# Substitutions in a minibinder against the response regulator inhibitor for tor operon

The target was the response regulator inhibitor for tor operon.

Target sequence: MQHELQPDSLVDLKFIMADTGFGKTFIYDRIKSGDLPKAKVIHGRARWLYRDHCEFKNKLLSRANG

Starting minibinder: MSKREFYRELKDIIEENPGAPVSVIQRELDALIKRFLPAGLSPAAFEARTGMSEDELQAFAMANDDFDDNPQAFLNFLRRQLA

Modelled complex:
């Protein structure tokens, strides 16, 4: 049985780094700019909705004009 | 408890238990975090209660997430807050 992420799945920073190929500093700066929403903090841990991660990637790709 | 006392107690938990399993330390950290970081407040009320802005809370949470893989990074974060 295969696992699949849903739009409301929660992902952590390691996932976002791995999926985008960018490091912590870049992602932190994108949170400051608003391109990625601030994390939900759950028990002192940072989590994002998968749909928000996907929208973040779309914003990155939209700026990749060549 | 003040934000500074919160950071100091977290640091002490890590430094006073250098040989303990990461999972054991994280449980103690989580208990203190639960006491200090209230749930169900507006951002403004949360900042008034804790002294932490949304930006500070996120920085804390991202540093805390490092503990499992890199406890030193979280410890260094705490030391920077207390310096």
């Amino acid at each position: 049985m295969q696992h699949e992420l849903q739009p409301d799945s929660l992902v952590d920073l390691k996932f976002i780094m791995a999926d985008t190929g960018f490091g912590k500093t870049f992602i932190y700066d994108r949170i400051k700019s608003g391109d990625l929403p601030k994390a939900k903090v759950i028990h002192g841990r940072a989590r994002w909705l998968y749909r928000d991660h996907c929208e973040f990637k779309n914003k990155l790709l939209s700026r990749a004009n060549g | 408890m003040s934000k500074r006392e919160f950071y100091r107690e977290l640091k002490d938990i890590i430094e006073e238990n250098p040989g303990a399993p990461v999972s054991v330390i994280q449980r103690e950290l989580d208990a203190l975090i639960k006491r200090f970081l209230p749930a169900g407040l507006s951002p403004a009320a949360f900042e008034a209660r804790t002294g932490m802005s949304e930006d500070e809370l996120q920085a804390f949470a991202m540093a805390n997430d490092d503990f499992d893989d890199n406890p030193q990074a979280f410890l260094n974060f705490l030391r920077r807050q207390l310096a």

All structures and binding effects here are model predictions, and experiments might show something different.

## Trial 1: Q58N

Binder Gln58, in helix 4, lay against target Lys38 and Ala39 and hydrogen-bonded to the Ala39 backbone. Shortening it with Q58N left the predicted interaction about the same, so the starting design remained the baseline. Asn58 lost the packing but kept the hydrogen bond, while binder Lys34 gained contact with target His43. The shorter amide apparently sufficed in this setting.

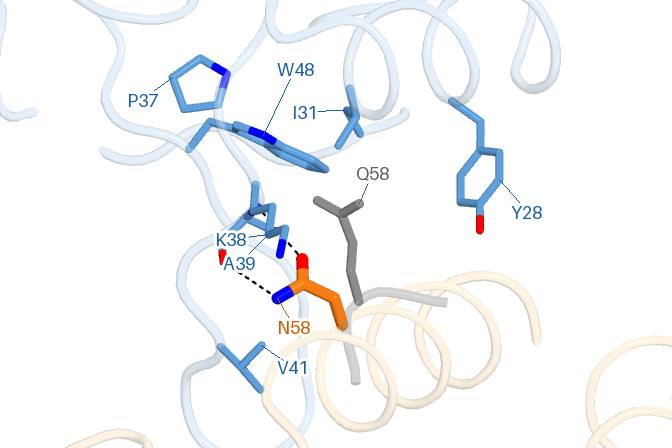
Q58N, with the old side chain gray, the new one orange and target residues, including Lys38 and Ala39, blue. In every panel, a dashed line is a polar contact in that particular model; a bond that most other predictions lack is treated as absent in the text.

## Trial 2: E16D

Binder Glu16, in helix 1, had no stable contact with the target. With E16D, the design was predicted to rank alongside the baseline, which stayed unchanged. Asp16 made no lasting contact either, consistent with a conservative change outside the interface.

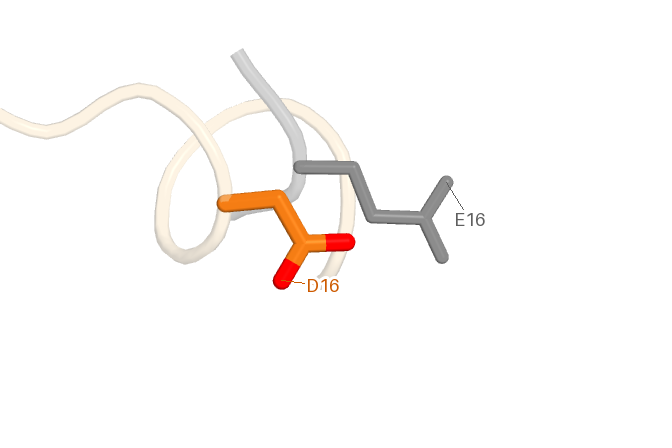
E16D, with no target residue near enough to be drawn.

## Trial 3: M62F

Binder Met62, in helix 4, rested among target Leu13, Tyr28, Ile31 and Trp48. According to the prediction, M62F made the binder far better at holding the target, and the variant became the baseline. Phe62 contacted target Tyr28, Ala46 and Trp48, and binder Lys34 met target His43. A rigid aromatic ring probably suited this hydrophobic, partly aromatic patch better than flexible methionine.

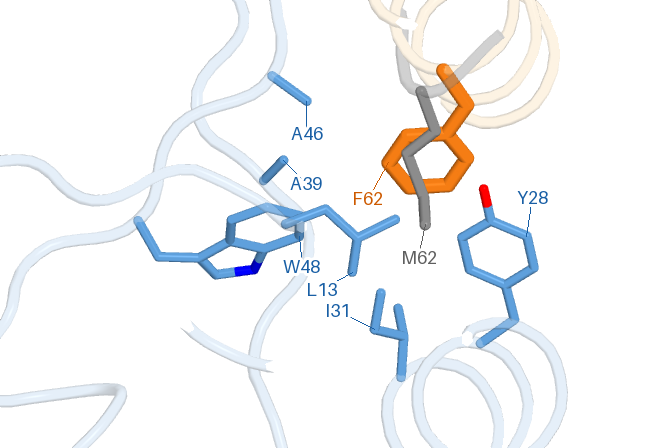
M62F among target Leu13, Tyr28, Ile31, Ala46 and Trp48.

## Trial 4: F46R/L57A

Binder Phe46, in helix 3, had no persistent target contact, whereas Leu57, in helix 4, touched target Val41. Together, F46R/L57A left predicted binding essentially unchanged, and neither was kept. Ala57 only grazed Val41, but the new Arg46 reached it. Binder Ala39 and Phe60 gained contacts with target His43 and Gly44, respectively, while binder Glu54 lost a salt bridge to target Lys38. Gains and losses may have cancelled.

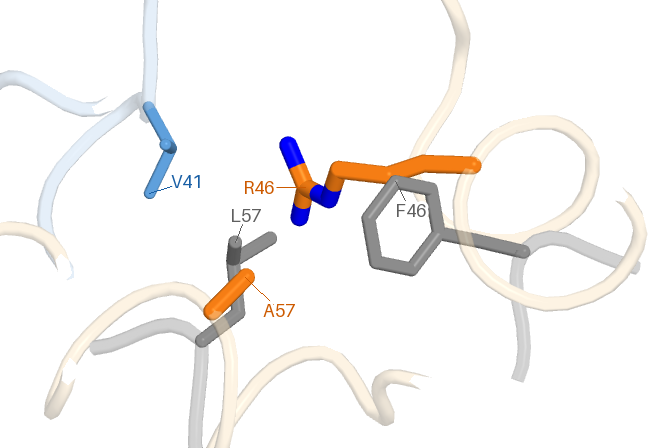
F46R/L57A beside target Val41.

## Trial 5: Q58N

Binder Gln58 still touched target Lys38 and Ala39 and bonded to the Ala39 backbone, now with Phe62 one helical turn away. With Q58N, the design was predicted to rank far below the baseline and was discarded.

Asn58 held on to Ala39 but not Lys38. Binder Glu54 also lost its bridge to Lys38, although binder Asp68 gained one to target Lys14. These shifts hardly explain so large a drop, but the contrast with trial 1 suggests that the fit around Phe62 depended on glutamine's reach.

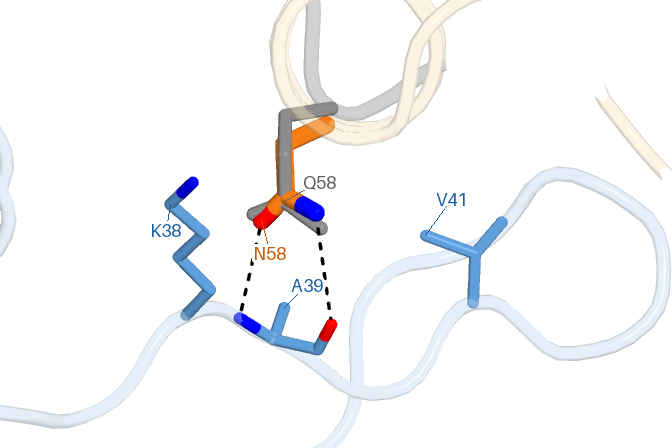
Q58N beside target Lys38, Ala39 and Val41.

## Trial 6: D66E

Binder Asp66, in helix 4, formed a salt bridge with target Lys24. In the prediction, D66E improved the binder's hold, and it joined the baseline. Glu66 made the same bridge, so no new contact accounted for the gain. Its extra methylene may have let the charges meet with less strain.

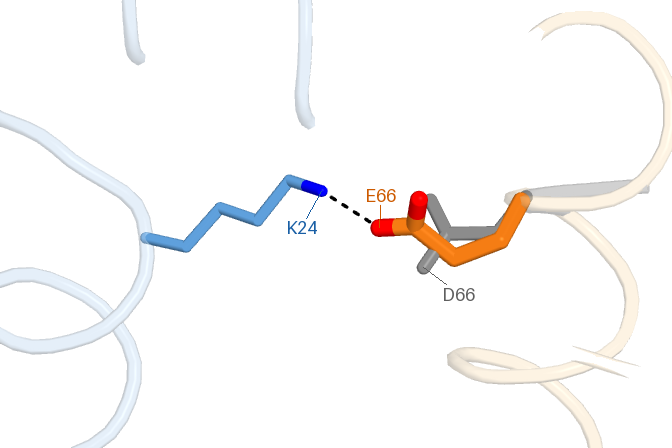
D66E beside target Lys24.

## Trial 7: Q58H/D65P

Q58H/D65P replaced two helix 4 residues. Binder Gln58 engaged target Lys38 and Ala39, while binder Asp65 touched target Arg45, bridged to Arg47 and hydrogen-bonded to the Ala46 backbone. The pair greatly weakened the predicted interaction and was dropped. The variant could not be placed reliably on the target, so its contacts are unknown. Proline removes the charge and can distort a helix, but the histidine may also have contributed.

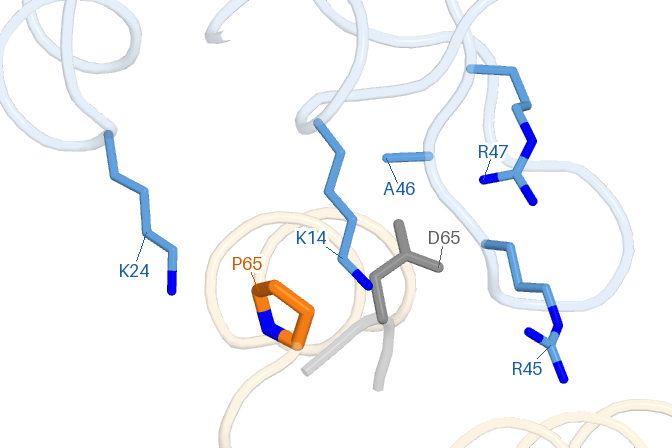
D65P, with the variant laid onto the earlier design's pose, near target Arg45, Ala46 and Arg47.

## Trial 8: E16D/L57A

Binder Glu16 lay away from the target, and Leu57 leaned on target Val41. With E16D/L57A, the design fell below the baseline in predicted binding and was set aside.

Ala57 still touched Val41. Much as in trial 4, contacts formed with target His43 and Gly44, and binder Glu54 lost its bridge to target Lys38. Losing leucine's bulk without binder Arg46 to compensate is a plausible cause, though neither substitution was tested alone on this baseline.

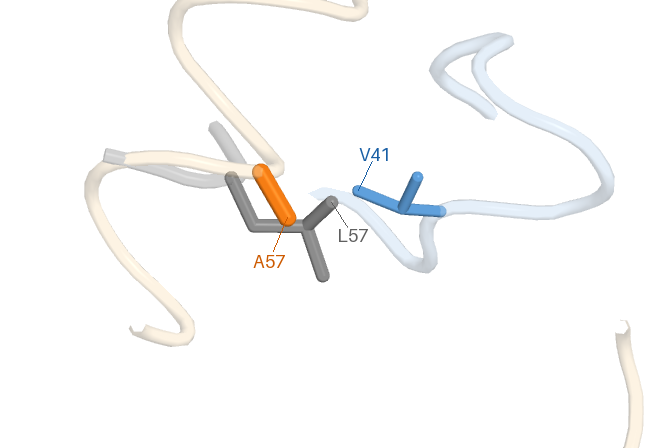
L57A beside target Val41.

## Trial 9: D65E

Binder Asp65 engaged target Arg45, Arg47 and the Ala46 backbone. According to the prediction, D65E made the binder far worse at holding the target, so aspartate stayed. Glu65 lost those partners and instead touched target Leu13, close to the like charge of target Asp12. Binder Phe62 traded target Ala46 for Leu13, and binder Ala61 lost target Arg45. The lengthening that suited position 66 apparently carried this carboxylate out of its site.

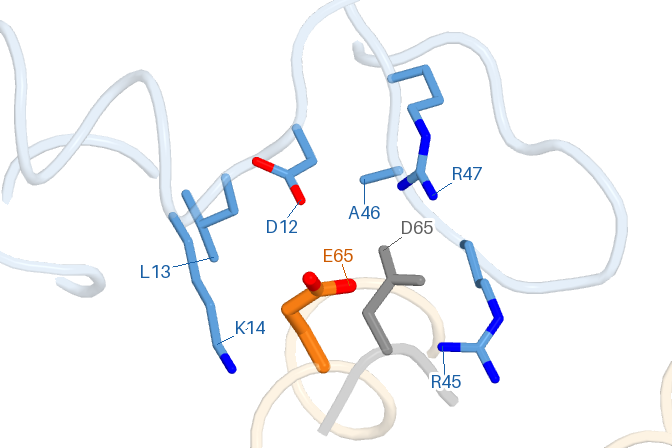
D65E among target Asp12, Leu13, Arg45, Ala46 and Arg47.

## Trial 10: Q26K

Binder Gln26, in helix 2, only brushed target Arg45. Q26K weakened the modelled interaction and was not retained. Lys26 placed a positive charge near that arginine without gaining a compensating contact, so repulsion was a likely cause.

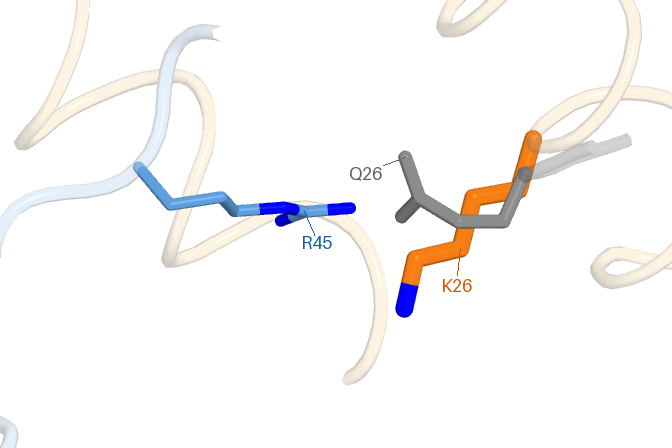
Q26K beside target Arg45.

## Trial 11: E9R/Q26R

Binder Glu9, in helix 1, had no regular target partner, and Gln26 lay at the edge of target Arg45. With E9R/Q26R, the design was predicted to rank above the baseline and replaced it.

Arg9 made no stable contact, and Arg26, like the lysine before it, put a positive charge near Arg45. This time, however, binder Asp65 and Asp68 gained salt bridges to Arg45, while binder Asp30 lost its own. That rearrangement may have outweighed the repulsion, but neither substitution can be credited separately.

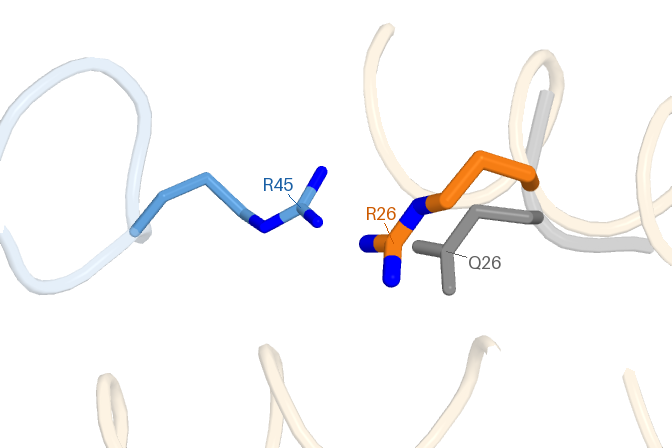
Q26R beside target Arg45.

## Trial 12: F62H

Binder Phe62 now nestled against target Tyr28, Ile31, Ala46 and Trp48. F62H loosened the binder's predicted hold and was rejected. His62 kept only the aromatic partners, while binder Glu54 and Gln58 lost, respectively, contact with target Lys38 and packing against target Ala39. The smaller, more polar ring probably covered the hydrophobic patch less well.

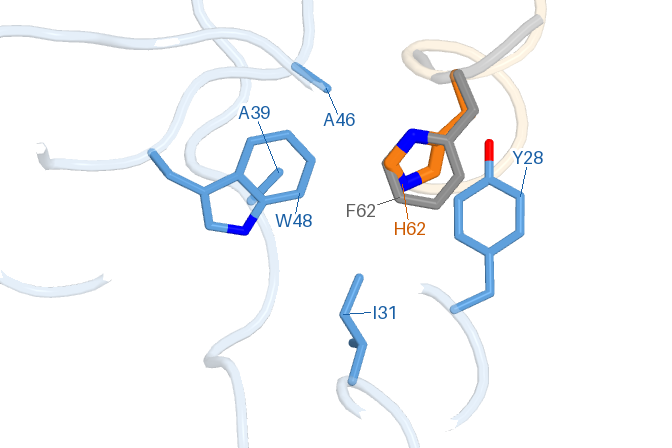
F62H among target Tyr28, Ile31, Ala46 and Trp48.

## Trial 13: E54D

Binder Glu54, in helix 4, lay against target Lys38 and formed a salt bridge with it. E54D left the computed interaction much as it was, and the baseline stood. Asp54 kept the bridge without the packing, suggesting that either acid could serve here.

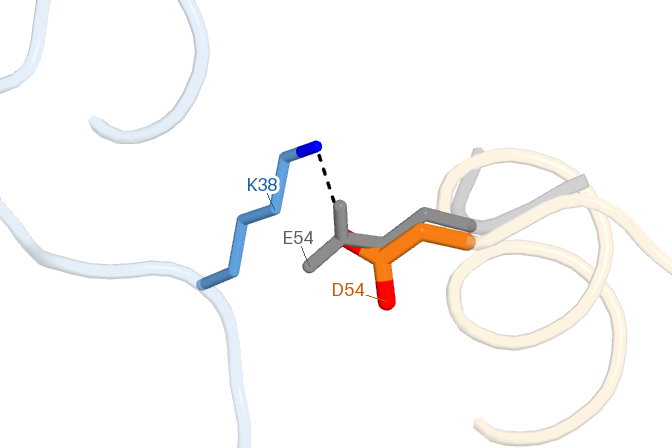
E54D beside target Lys38.

## Trial 14: I33S

Binder Ile33, in helix 2, made only glancing contact with target His43 and Gly44. With I33S, the design outranked the baseline in predicted binding and was carried forward. Ser33 touched that loop just as lightly, but binder Arg26 and Asp30 settled against target Arg45, and Asp30 regained its salt bridge. Removing bulk may have let helix 2 sit more favorably.

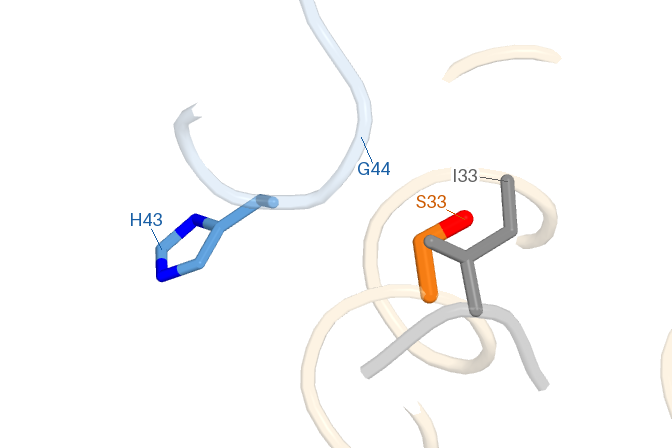
I33S near target His43 and Gly44.

## Trial 15: D65N

Binder Asp65 now bridged to both target Arg45 and Arg47 and bonded to the Ala46 backbone. According to the prediction, D65N made the binder much worse at holding the target, and it was discarded. Asn65 preserved the hydrogen bond and the packing against Arg45 but lost both salt bridges, and binder Asp30 no longer packed against Arg45. Because asparagine nearly matches aspartate in shape, the missing charge was the likely cause.

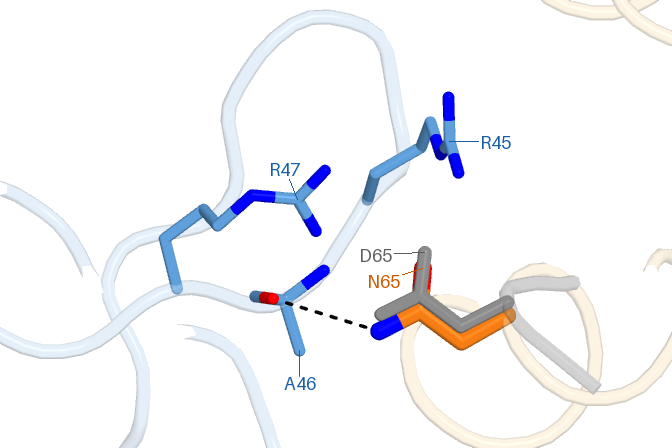
D65N beside target Arg45, Ala46 and Arg47.

## Trial 16: D30E

Binder Asp30, in helix 2, touched target Arg45 and paired with its charge. D30E made little difference to the predicted interaction and was not adopted. Glu30 moved to target His43, while binder Ala61 gained contact with Arg45, perhaps offsetting the lost bridge.

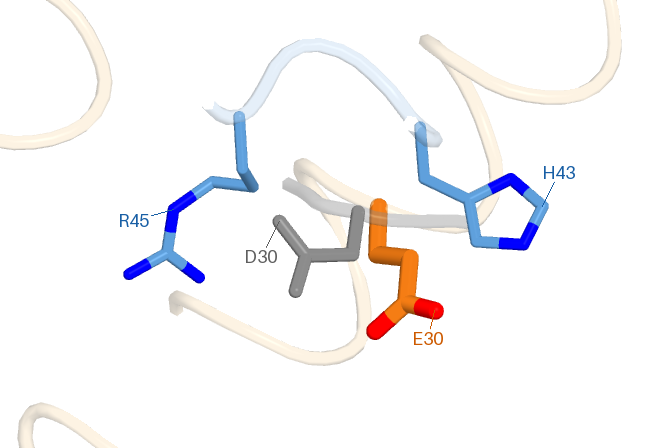
D30E near target His43 and Arg45.

## The final design and what the target wants

The best design came from trial 14. It carried E9R/Q26R/I33S/M62F/D66E, ranked far above the start in predicted binding, and had a confidently modelled interface.

Final sequence: MSKREFYRRLKDIIEENPGAPVSVIRRELDALSKRFLPAGLSPAAFEARTGMSEDELQAFAFANDEFDDNPQAFLNFLRRQLA

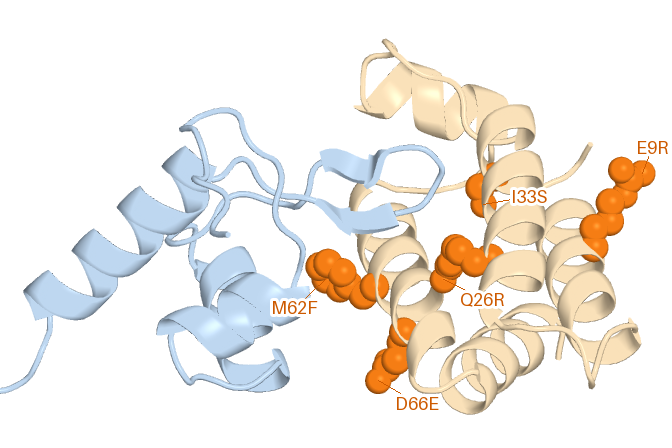
The final complex, with the target pale blue, the binder pale orange and side chains that differ from the start as orange spheres.

The predictions favor an interface carried by binder helix 4. Position 62 needs a large hydrophobic ring against target Tyr28, Ile31, Ala46 and Trp48, with phenylalanine preferred over methionine or histidine. Position 65 needs both the length and the charge of aspartate to engage target Arg45, Arg47 and the Ala46 backbone. Alongside Phe62, position 58 favors glutamine, which reaches target Lys38 and the Ala39 backbone.

Around this core, binder acids meet target bases: Glu54 and Asp55 pair with Lys38, Glu66 with Lys24, Asp30 and Asp68 with Arg45, and Asp69 with Lys14. Glutamate is favored at 66, whereas either acid serves at 30 and 54. Elsewhere in the binder, the predictions favor a small serine at 33 and arginines at 9 and 26 as a pair. They argue against lengthening or neutralizing Asp65, shortening Gln58, combining His58 with Pro65, or introducing Lys26 alone, and they suggest caution in trimming Leu57 unless another side chain covers target Val41.